# Side-chain replacements in a minibinder against a YbaB/EbfC protein

The target is a YbaB/EbfC family DNA-binding protein from Pseudonocardiaceae. Its site is mostly helical, with some loop residues, and mixes nonpolar, polar and charged side chains.

Target sequence: MTGANGLGELMRDPDEAQRKLDQWAEGLQNKAERYAAAQERTEQLRLTASSQDGAVKVTVGADGGVTDLEFGGKARTYPLEELSRQILQTMHQAQAGIANQVAEVMQETLGDEDQETRSLMIGTLRSRFPEIEEEEPPASTPPPSSSSTDAPPPPHTPREKRHEAPEDEGNSPW

Starting binder, 74 residues in three helices: SSSLEDIMDKFEPLVFMFPFMGKKGAEENLSALKSEQKRLLEALKDIISPSNYKKLEKKLNKIIDFFEKMAKSQ

Predicted complex (target, then binder):
Amino acid sequence: MTGANGLGELMRDPDEAQRKLDQWAEGLQNKAERYAAAQERTEQLRLTASSQDGAVKVTVGADGGVTDLEFGGKARTYPLEELSRQILQTMHQAQAGIANQVAEVMQETLGDEDQETRSLMIGTLRSRFPEIEEEEPPASTPPPSSSSTDAPPPPHTPREKRHEAPEDEGNSPW
Amino acid sequence: SSSLEDIMDKFEPLVFMFPFMGKKGAEENLSALKSEQKRLLEALKDIISPSNYKKLEKKLNKIIDFFEKMAKSQ
């Protein structure tokens, strides 16, 4: 981040003030343009998942919405209750990849910059599209903790760990 | 004075977090961006030349325009 440091000095030297503000605005615009590129690629994402026997195939877009649903021949062999369950499970499988795919887009467009901001953004996406974990019967009654897992990271973090570091529960940090 | 640095420091996080805030958060964030832009430009009005003021205003407007389009597409 350029520019901000010299503001007290800027009041004493208007020409230096102008140069630092120009550098700051240029940096900000460059970041906005890279974020625009990341958003554009994110909107082009299509993620497809299939059930194990191919009875159900679901494709979702970047907003998590279903854009395609296909049934294979085995779908006719399932009771409707089971088919409904497979549809939802397959949809969640497709959605579960969204945060990781956006994290990859962010890495490609932002490089090593903004690692903390990226981590916060990815956490918002993980809140909205949770990754799939092995299903277990609702252990039911454990108190409603927020999220089931995850968790561990801190000591393992290298200096720029983060594909998705957001321990956030999907809140904005404001 | 509410120094120029303070205004700039408030502006940057709004830009970085915007794409991932959902529709309600994006609308509130957009309003805050516009407010901080206005404060920044008023603080600079008598410090930088009118030509450079217009260049800065144009760059900030482009950033805000981008986020208006994103909020609309959510």
């Amino acid at each position: 981040m350029t520019g901000a440091n010299g503001l007290g000095e800027l009041m004493r030297d208007p020409d230096e003030a102008q140069r630092k503000l120009d550098q700051w605005a240029e940096g900000l615009q460059n970041k906005a343009e890279r974020y625009a590129a990341a958003q554009e690629r994110t909107e082009q994402l299509r993620l497809t998942a299939s059930s194990q026997d191919g009875a159900v195939k679901v494709t979702v877009g970047a907003d998590g919405g279903v854009t395609d649903l296909e049934f294979g021949g085995k779908a006719r062999t399932y009771p409707l209750e089971e088919l409904s369950r497979q549809i939802l499970q397959t949809m969640h499988q497709a959605q579960a990849g969204i945060a990781n795919q956006v994290a990859e887009v962010m890495q490609e467009t932002l490089g090593d910059e903004d690692q903390e901001t990226r981590s916060l953004m990815i956490g918002t996406l993980r809140s909205r599209f949770p990754e799939i974990e092995e299903e277990e019967p609702p252990a039911s009654t454990p108190p409603p903790s927020s999220s089931s897992t995850d968790a561990p990271p801190p000591p393992h973090t290298p200096r720029e760990k983060r594909h998705e570091a957001p321990e956030d529960e999907g809140n904005s940090p404001w | 004075s509410s120094s120029l640095e303070d205004i700039m420091d408030k502006f940057e996080p709004l830009v970085f977090m915007f794409p991932f805030m959902g529709k309600k958060g994006a609308e509130e964030n957009l309003s805050a961006l516009k407010s901080e832009q206005k404060r920044l430009l008023e603080a600079l009005k008598d410090i930088i030349s009118p030509s450079n003021y217009k260049k800065l205003e144009k760059k900030l407007n482009k950033i805000i325009d981008f986020f208006e389009k994103m909020a609309k597409s959510q």

All structures here are predicted, and every outcome rests on a computed score for the interface, with no experiment to back it. Each design is made from the template, the best design so far, and is compared with it. The first template is the starting binder, which has no reliable placement on the target.

## E5K

E5K ties with the template by the score. Reversing this charge in binder helix 1 leaves the placement uncertain, so there are no contacts to interpret.

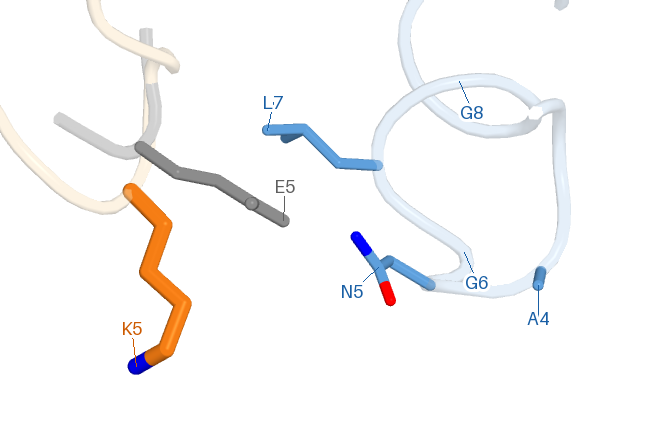
E5K near target Ala4, Asn5 and Leu7, with the old side chain gray, the new one orange and target residues blue. The close-ups each come from a single predicted structure, whose polar contacts are dashed; the text counts only contacts that most of the models share.

## L44A

With L44A, the score is essentially unchanged. Binder helix 2 loses most of a nonpolar side chain, and the binder still has no settled position.

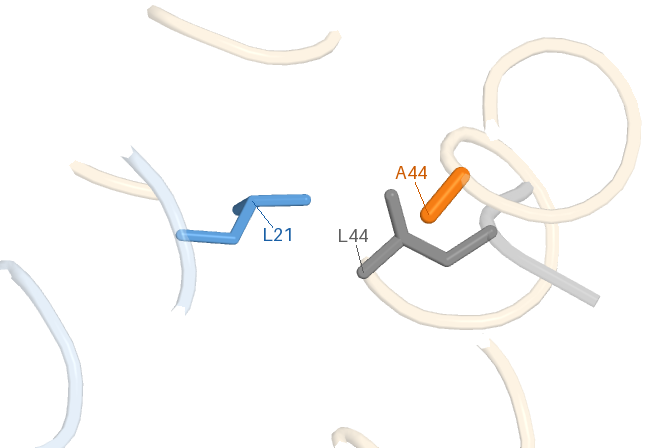
L44A beside target Leu21.

## S2P, I47R and K55R

The design carrying S2P, I47R and K55R is level with the template. It puts proline in the binder's opening loop, adds a charge to helix 2 and keeps one in helix 3, without producing a dependable complex.

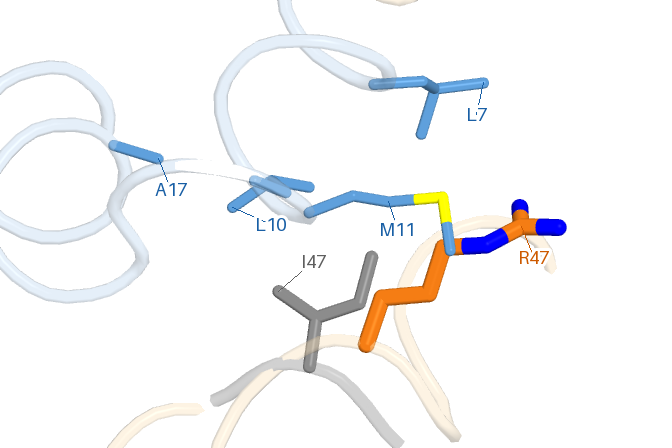
I47R with target Leu7, Leu10, Met11 and Ala17.

## E5A and K38R

Together, E5A and K38R make no real difference to the score. Binder Ala5 grazes target Ala4, while Arg38 in binder helix 2 finds no lasting partner.

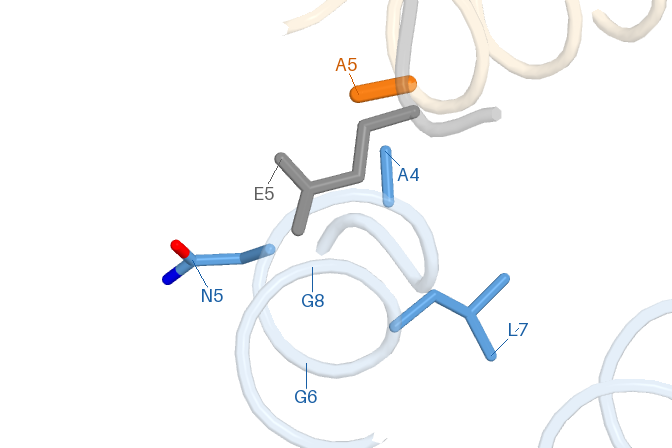
E5A alongside target residues Ala4 to Gly8.

## E5K, I48L and K59R

E5K, I48L and K59R give a design on a par with the template. The charge reversal now comes with conservative replacements in a binder loop and helix 3, and the placement remains unresolved.

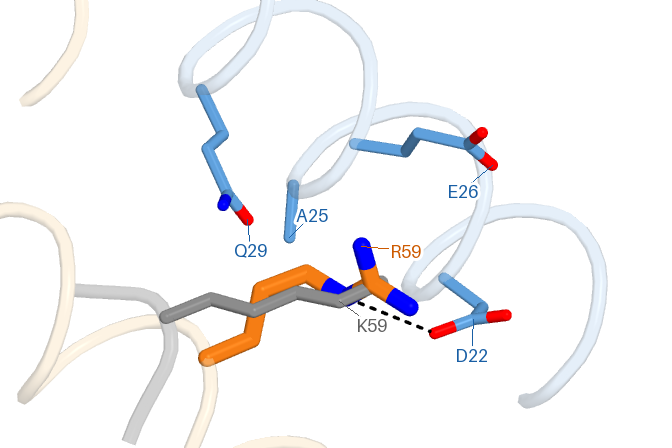
K59R with target Asp22, Ala25, Glu26 and Gln29.

## P13Y, M17Y and L60V

The score holds steady after P13Y, M17Y and L60V. Two aromatic rings on binder helix 1 and a smaller side chain in helix 3 do not settle where the binder sits. The starting sequence remains the template.

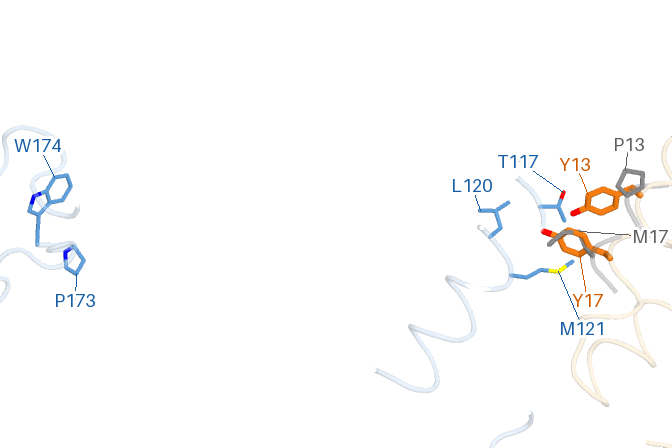
M17Y and P13Y near target Thr117, Leu120, Met121, Pro173 and Trp174.

## F16L and L56F

The design with F16L and L56F is superior by the score and becomes the template. The previously unplaced binder now has a defined position. Leu16 in its first helix lies against target Lys31, Tyr35 and Asp114, and Phe56 in its third rests on target Leu21 and Trp24.

An aromatic ring plausibly suits the broad nonpolar surface of that leucine and tryptophan, while the smaller Leu16 may fit more easily beside target Tyr35. The replacements arrive together, so neither can take the credit alone.

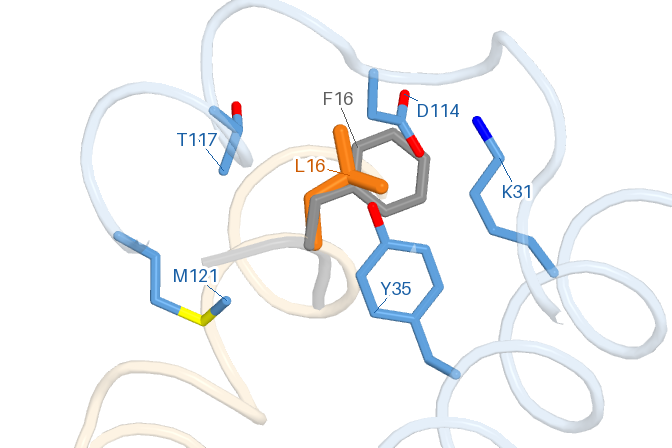
F16L among target Lys31, Tyr35, Asp114, Thr117 and Met121.

## E5A

On this template, E5A is inferior by the score and is dropped. Binder Glu5 lies against target Ala4, and with alanine in its place the binder's position becomes uncertain again. The longer side chain may help to steady an interface that is still marginal.

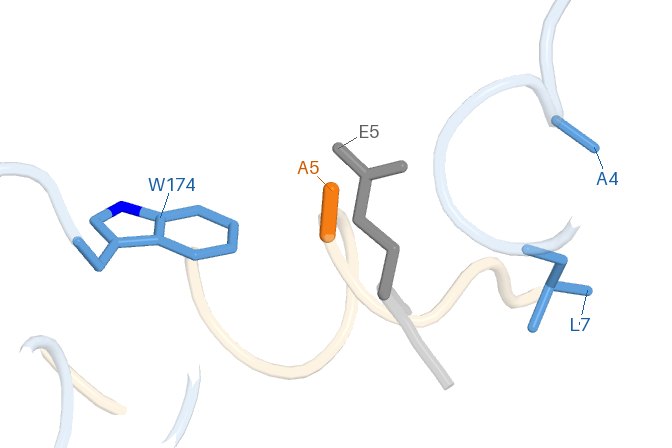
E5A with target Ala4, Leu7 and Trp174.

## Q74L

Q74L leaves the score about where it was. The binder's last residue only brushes target Gln39, whether as glutamine or leucine, so the added nonpolar surface probably has little to bury itself against.

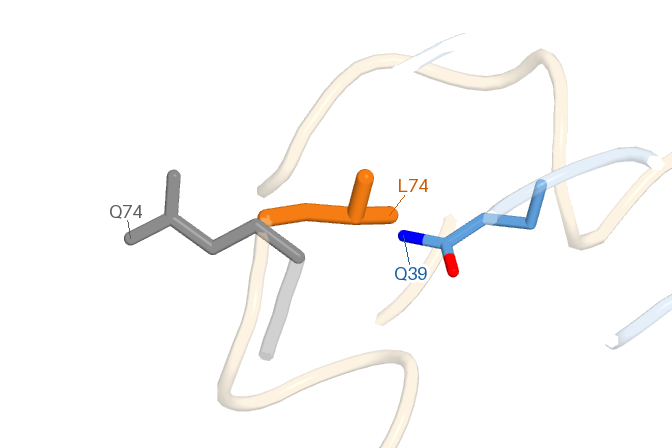
Q74L near target Gln39.

## M8L, P13Y and K55R

By the score, M8L, P13Y and K55R make a superior design, and all three are carried forward. In binder helix 1, Met8 touches target Leu21 and Trp24, whereas Leu8 keeps Trp24 and reaches target Ala4 and Leu7. Binder position 13 has no stable contact before or after, though removing a proline generally favors a helix. In helix 3, Arg55 forms a salt bridge with target Asp22 that lysine did not.

Elsewhere, binder Glu12 gains a hydrogen bond to target Trp24, gives up its salt bridge to target Lys31 and moves away from the like charge of target Asp114. Binder Leu16 and Pro19 pick up target Leu28 and Ala36 respectively, while binder Leu4 leaves target Leu7. The gain cannot be assigned to any single replacement.

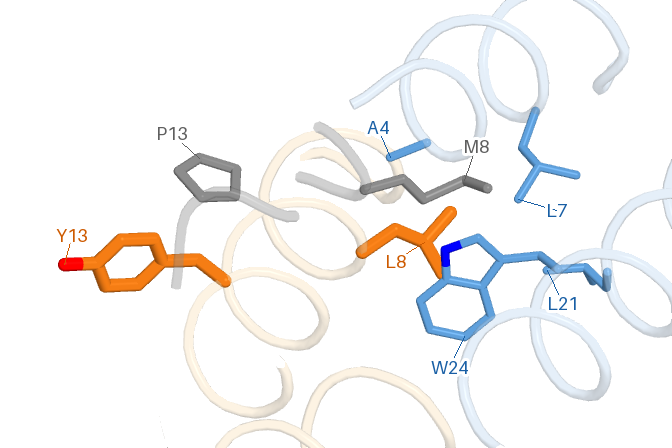
M8L and P13Y with target Ala4, Leu7, Leu21 and Trp24.

## N52H and Y53H

The pair N52H and Y53H, in binder helix 3, proves superior by the score and joins the template. His52 leans on target Gln18 as asparagine did, and position 53 holds no steady target contact with either side chain. Binder Ile48 newly meets target Leu21, which may reflect a small adjustment in fit, but the contacts do not clearly explain the result.

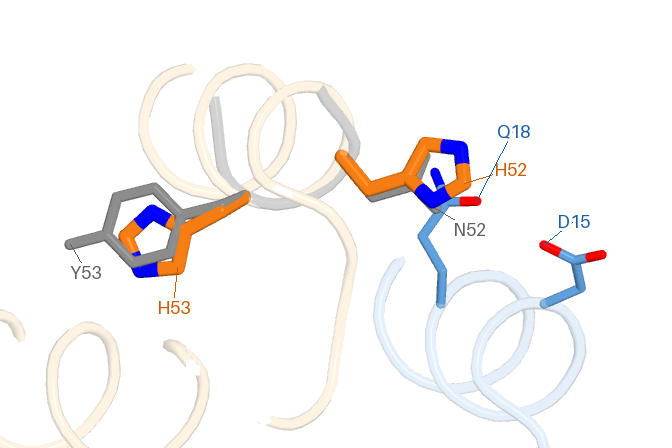
N52H and Y53H near target Asp15 and Gln18, with the old binder overlaid on the new pose.

## E5A

This time E5A is neutral by the score and is not kept. Binder Glu5 sits against target Ala4, while Ala5 only skims target Ala4 and Asn5. Binder Glu12 also comes close to target Asp114. The same replacement was costly on an earlier template, which suggests that the rest of the interface now holds without help from position 5.

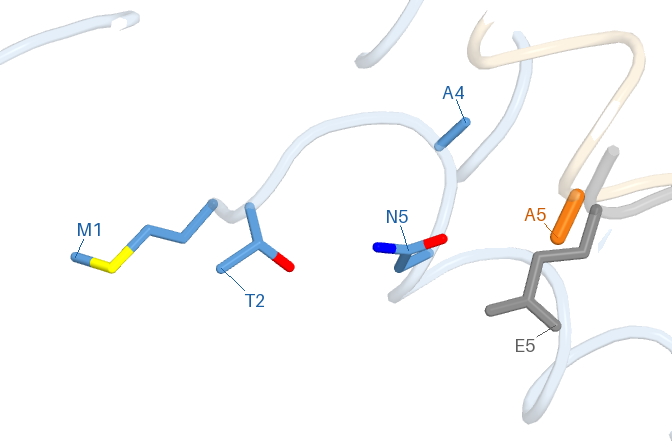
E5A beside target Met1, Thr2, Ala4 and Asn5.

## M17S

M17S yields a design superior by the score, which becomes the template. Met17 in binder helix 1 contacts target Thr117, whereas Ser17 contacts target Met121. Binder Tyr13, until now without a steady partner, settles onto target Thr117 and Leu120.

The small serine may make room for the tyrosine one helical turn away, and that packing appears to outweigh the approach of binder Glu12 to the similarly charged target Asp114. The earlier M17Y was made in an unplaced binder, so it says little about the size preferred here.

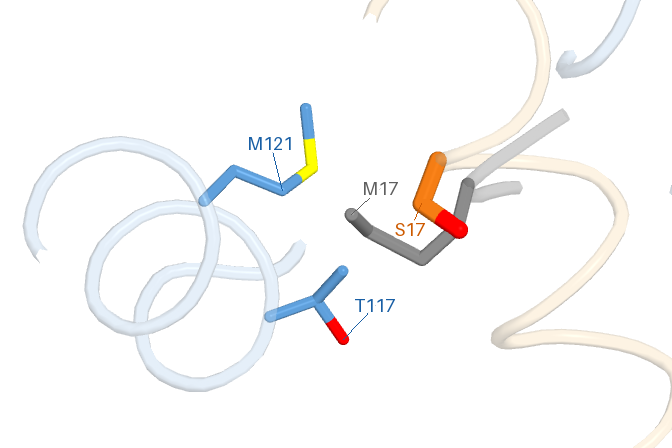
M17S with target Thr117 and Met121.

## K10A and F20L

With K10A and F20L, the design is far inferior by the score and is discarded. Binder position 10 has no steady target contact in either form. Phe20, at the end of binder helix 1, touches target Tyr35, Ala38, Gln39, Met106 and Met121, and leucine retains only Met121. Binder Tyr13 also loses target Thr117 and Leu120, and binder Glu12 moves away from target Asp114.

The likeliest reading is that leucine cannot fill the space taken by the flat aromatic ring, although K10A is not tested separately.

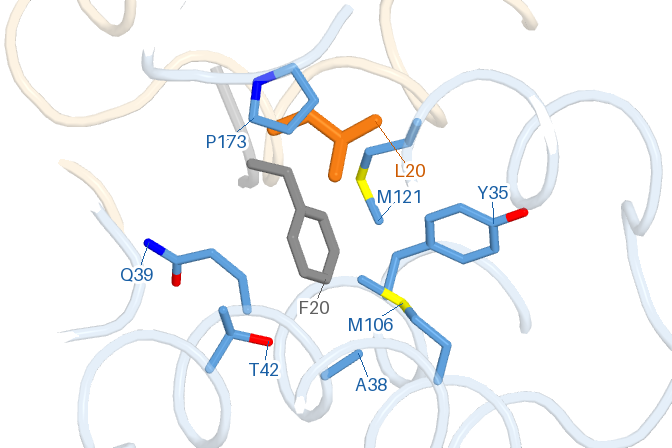
F20L among target Tyr35, Ala38, Gln39, Met106 and Met121.

## P19D

The single replacement P19D is inferior by a wide margin in the score, so the template stays. Pro19 in binder helix 1 nestles against target Tyr35, Ala36 and Gln39, while aspartate makes no lasting contact. The salt bridge from binder Glu12 to target Lys31, present again in the template, breaks, and binder Tyr13 leaves target Thr117.

This uncharged patch probably suits proline's compact nonpolar ring better than a carboxylate, which is costly to remove from water. Proline may also shape the local backbone.

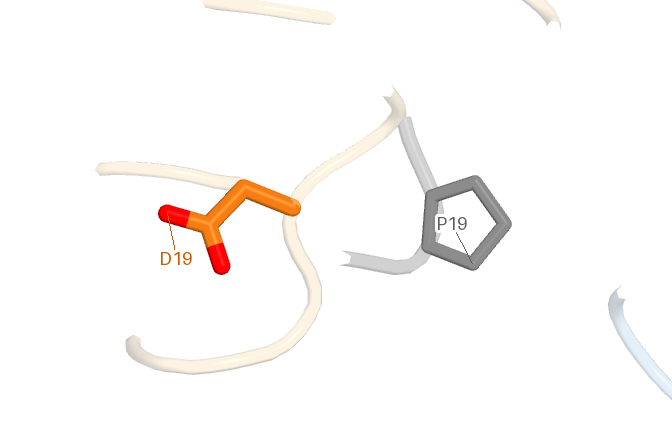
P19D with the old binder overlaid on the new pose and no target residue within drawing range.

## G22R

G22R comes out superior by the score and enters the template. Gly22, in the loop after binder helix 1, has no stable target contact. Arginine lies against target Trp174 and donates a hydrogen bond to its backbone. It also approaches the positive charge of target Arg128, but the new hold on the target's C-terminus seems to be worth more than that repulsion costs.

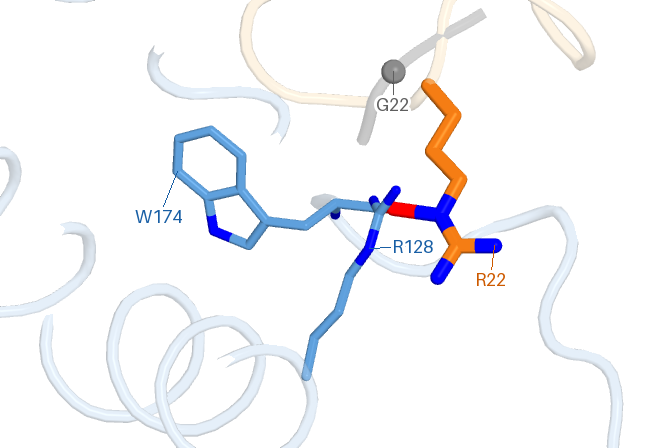
G22R with target Arg128 and Trp174.

## K10S, K59L and K62R

Combining K10S, K59L and K62R gives a far inferior design by the score, and none is kept. Binder position 10 still lacks a target partner, and position 62 in helix 3 just grazes target Gln29 either way. In the same helix, Lys59 lies along target Asp22 and Ala25, but leucine keeps only Ala25.

Binder Leu16, Ser17 and Phe66 lose target Thr117, Met121 and Ala32 respectively, although binder Arg55 regains a salt bridge to target Asp22 that had lapsed in the template. A long, positive side chain at position 59 may suit the neighboring acid better than leucine does, but the three effects cannot be separated.

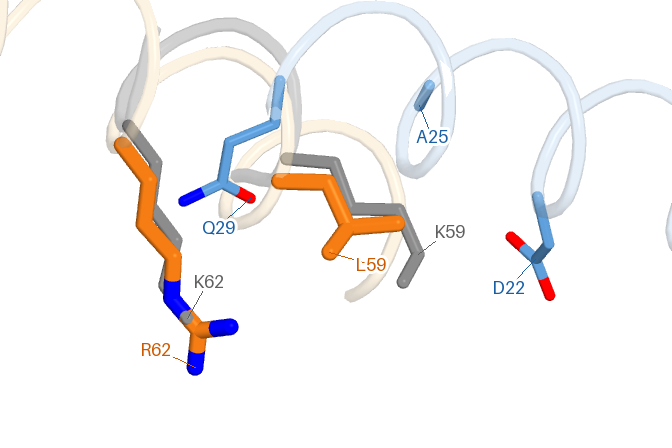
K59L and K62R near target Asp22, Ala25 and Gln29.

## E5A and D9S

E5A with D9S roughly matches the template by the score and is not carried forward. Neither acidic residue in binder helix 1 has a steady target contact, and their smaller replacements only brush target Ala4. Both positions appear peripheral in this template.

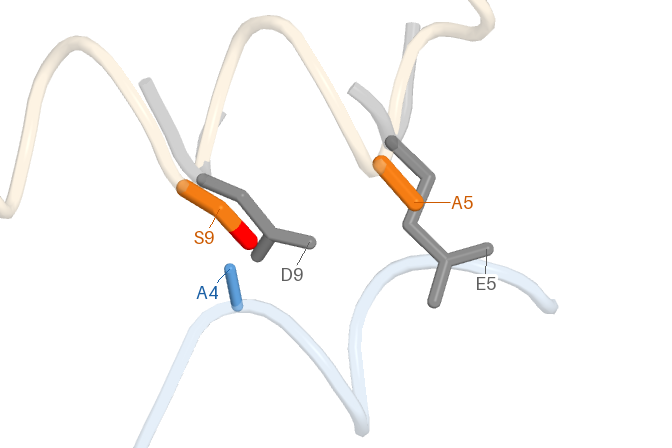
E5A and D9S beside target Ala4.

## The overall best design

The best design is the template formed by G22R: SSSLEDILDKFEYLVLSFPFMRKKGAEENLSALKSEQKRLLEALKDIISPSHHKRFEKKLNKIIDFFEKMAKSQ

It carries M8L, P13Y, F16L, M17S, G22R, N52H, Y53H, K55R and L56F. It is far superior to the start by the score, and its interface is predicted with confidence.

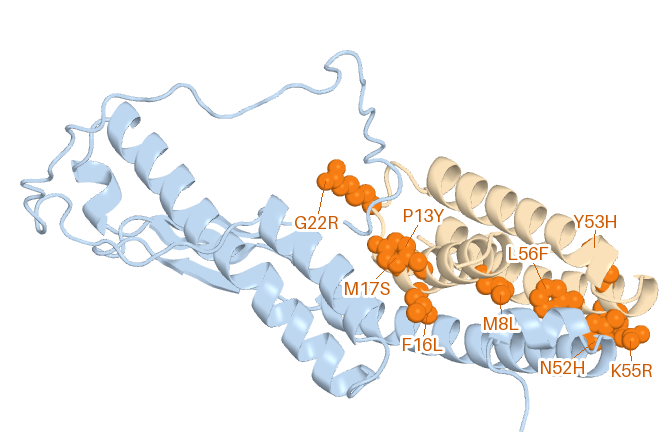
The whole final complex, with the target pale blue, the binder pale orange and side chains that differ from the start as orange spheres.

## What this target wants from a binder

The predictions favor a nonpolar face laid along the target's helical stretch from Leu21 to Gln39. Binder Leu8, Phe11, Leu40, Leu44 and Phe56 cover the area around target Leu21 and Trp24. Binder Val15, Leu16, Ile63, Phe66 and Phe67 continue across target Leu28, Ala32 and Tyr35. Leucine at 16 together with phenylalanine at 56 is the pairing that first improves the design.

At the end of binder helix 1, the favored arrangement is proline at 19, a large aromatic ring at 20 reaching target Tyr35, Met106 and Met121, and a small residue at 17 that appears to let binder Tyr13 pack. Arginine at binder position 22 extends the interface to target Trp174.

Polar contacts border this face in the final model. Binder Glu12 pairs with target Trp24 and Lys31, binder Lys23 with target Glu43, and binder His52 with target Gln18, though none is tested alone.

The predictions argue against aspartate at binder position 19 and, less certainly because other replacements came with them, against leucine at 20 or 59. Replacements at the outlying binder positions 5, 9 and 74 bring no predicted gain, and shortening Glu5 can be costly before the rest of the interface is established.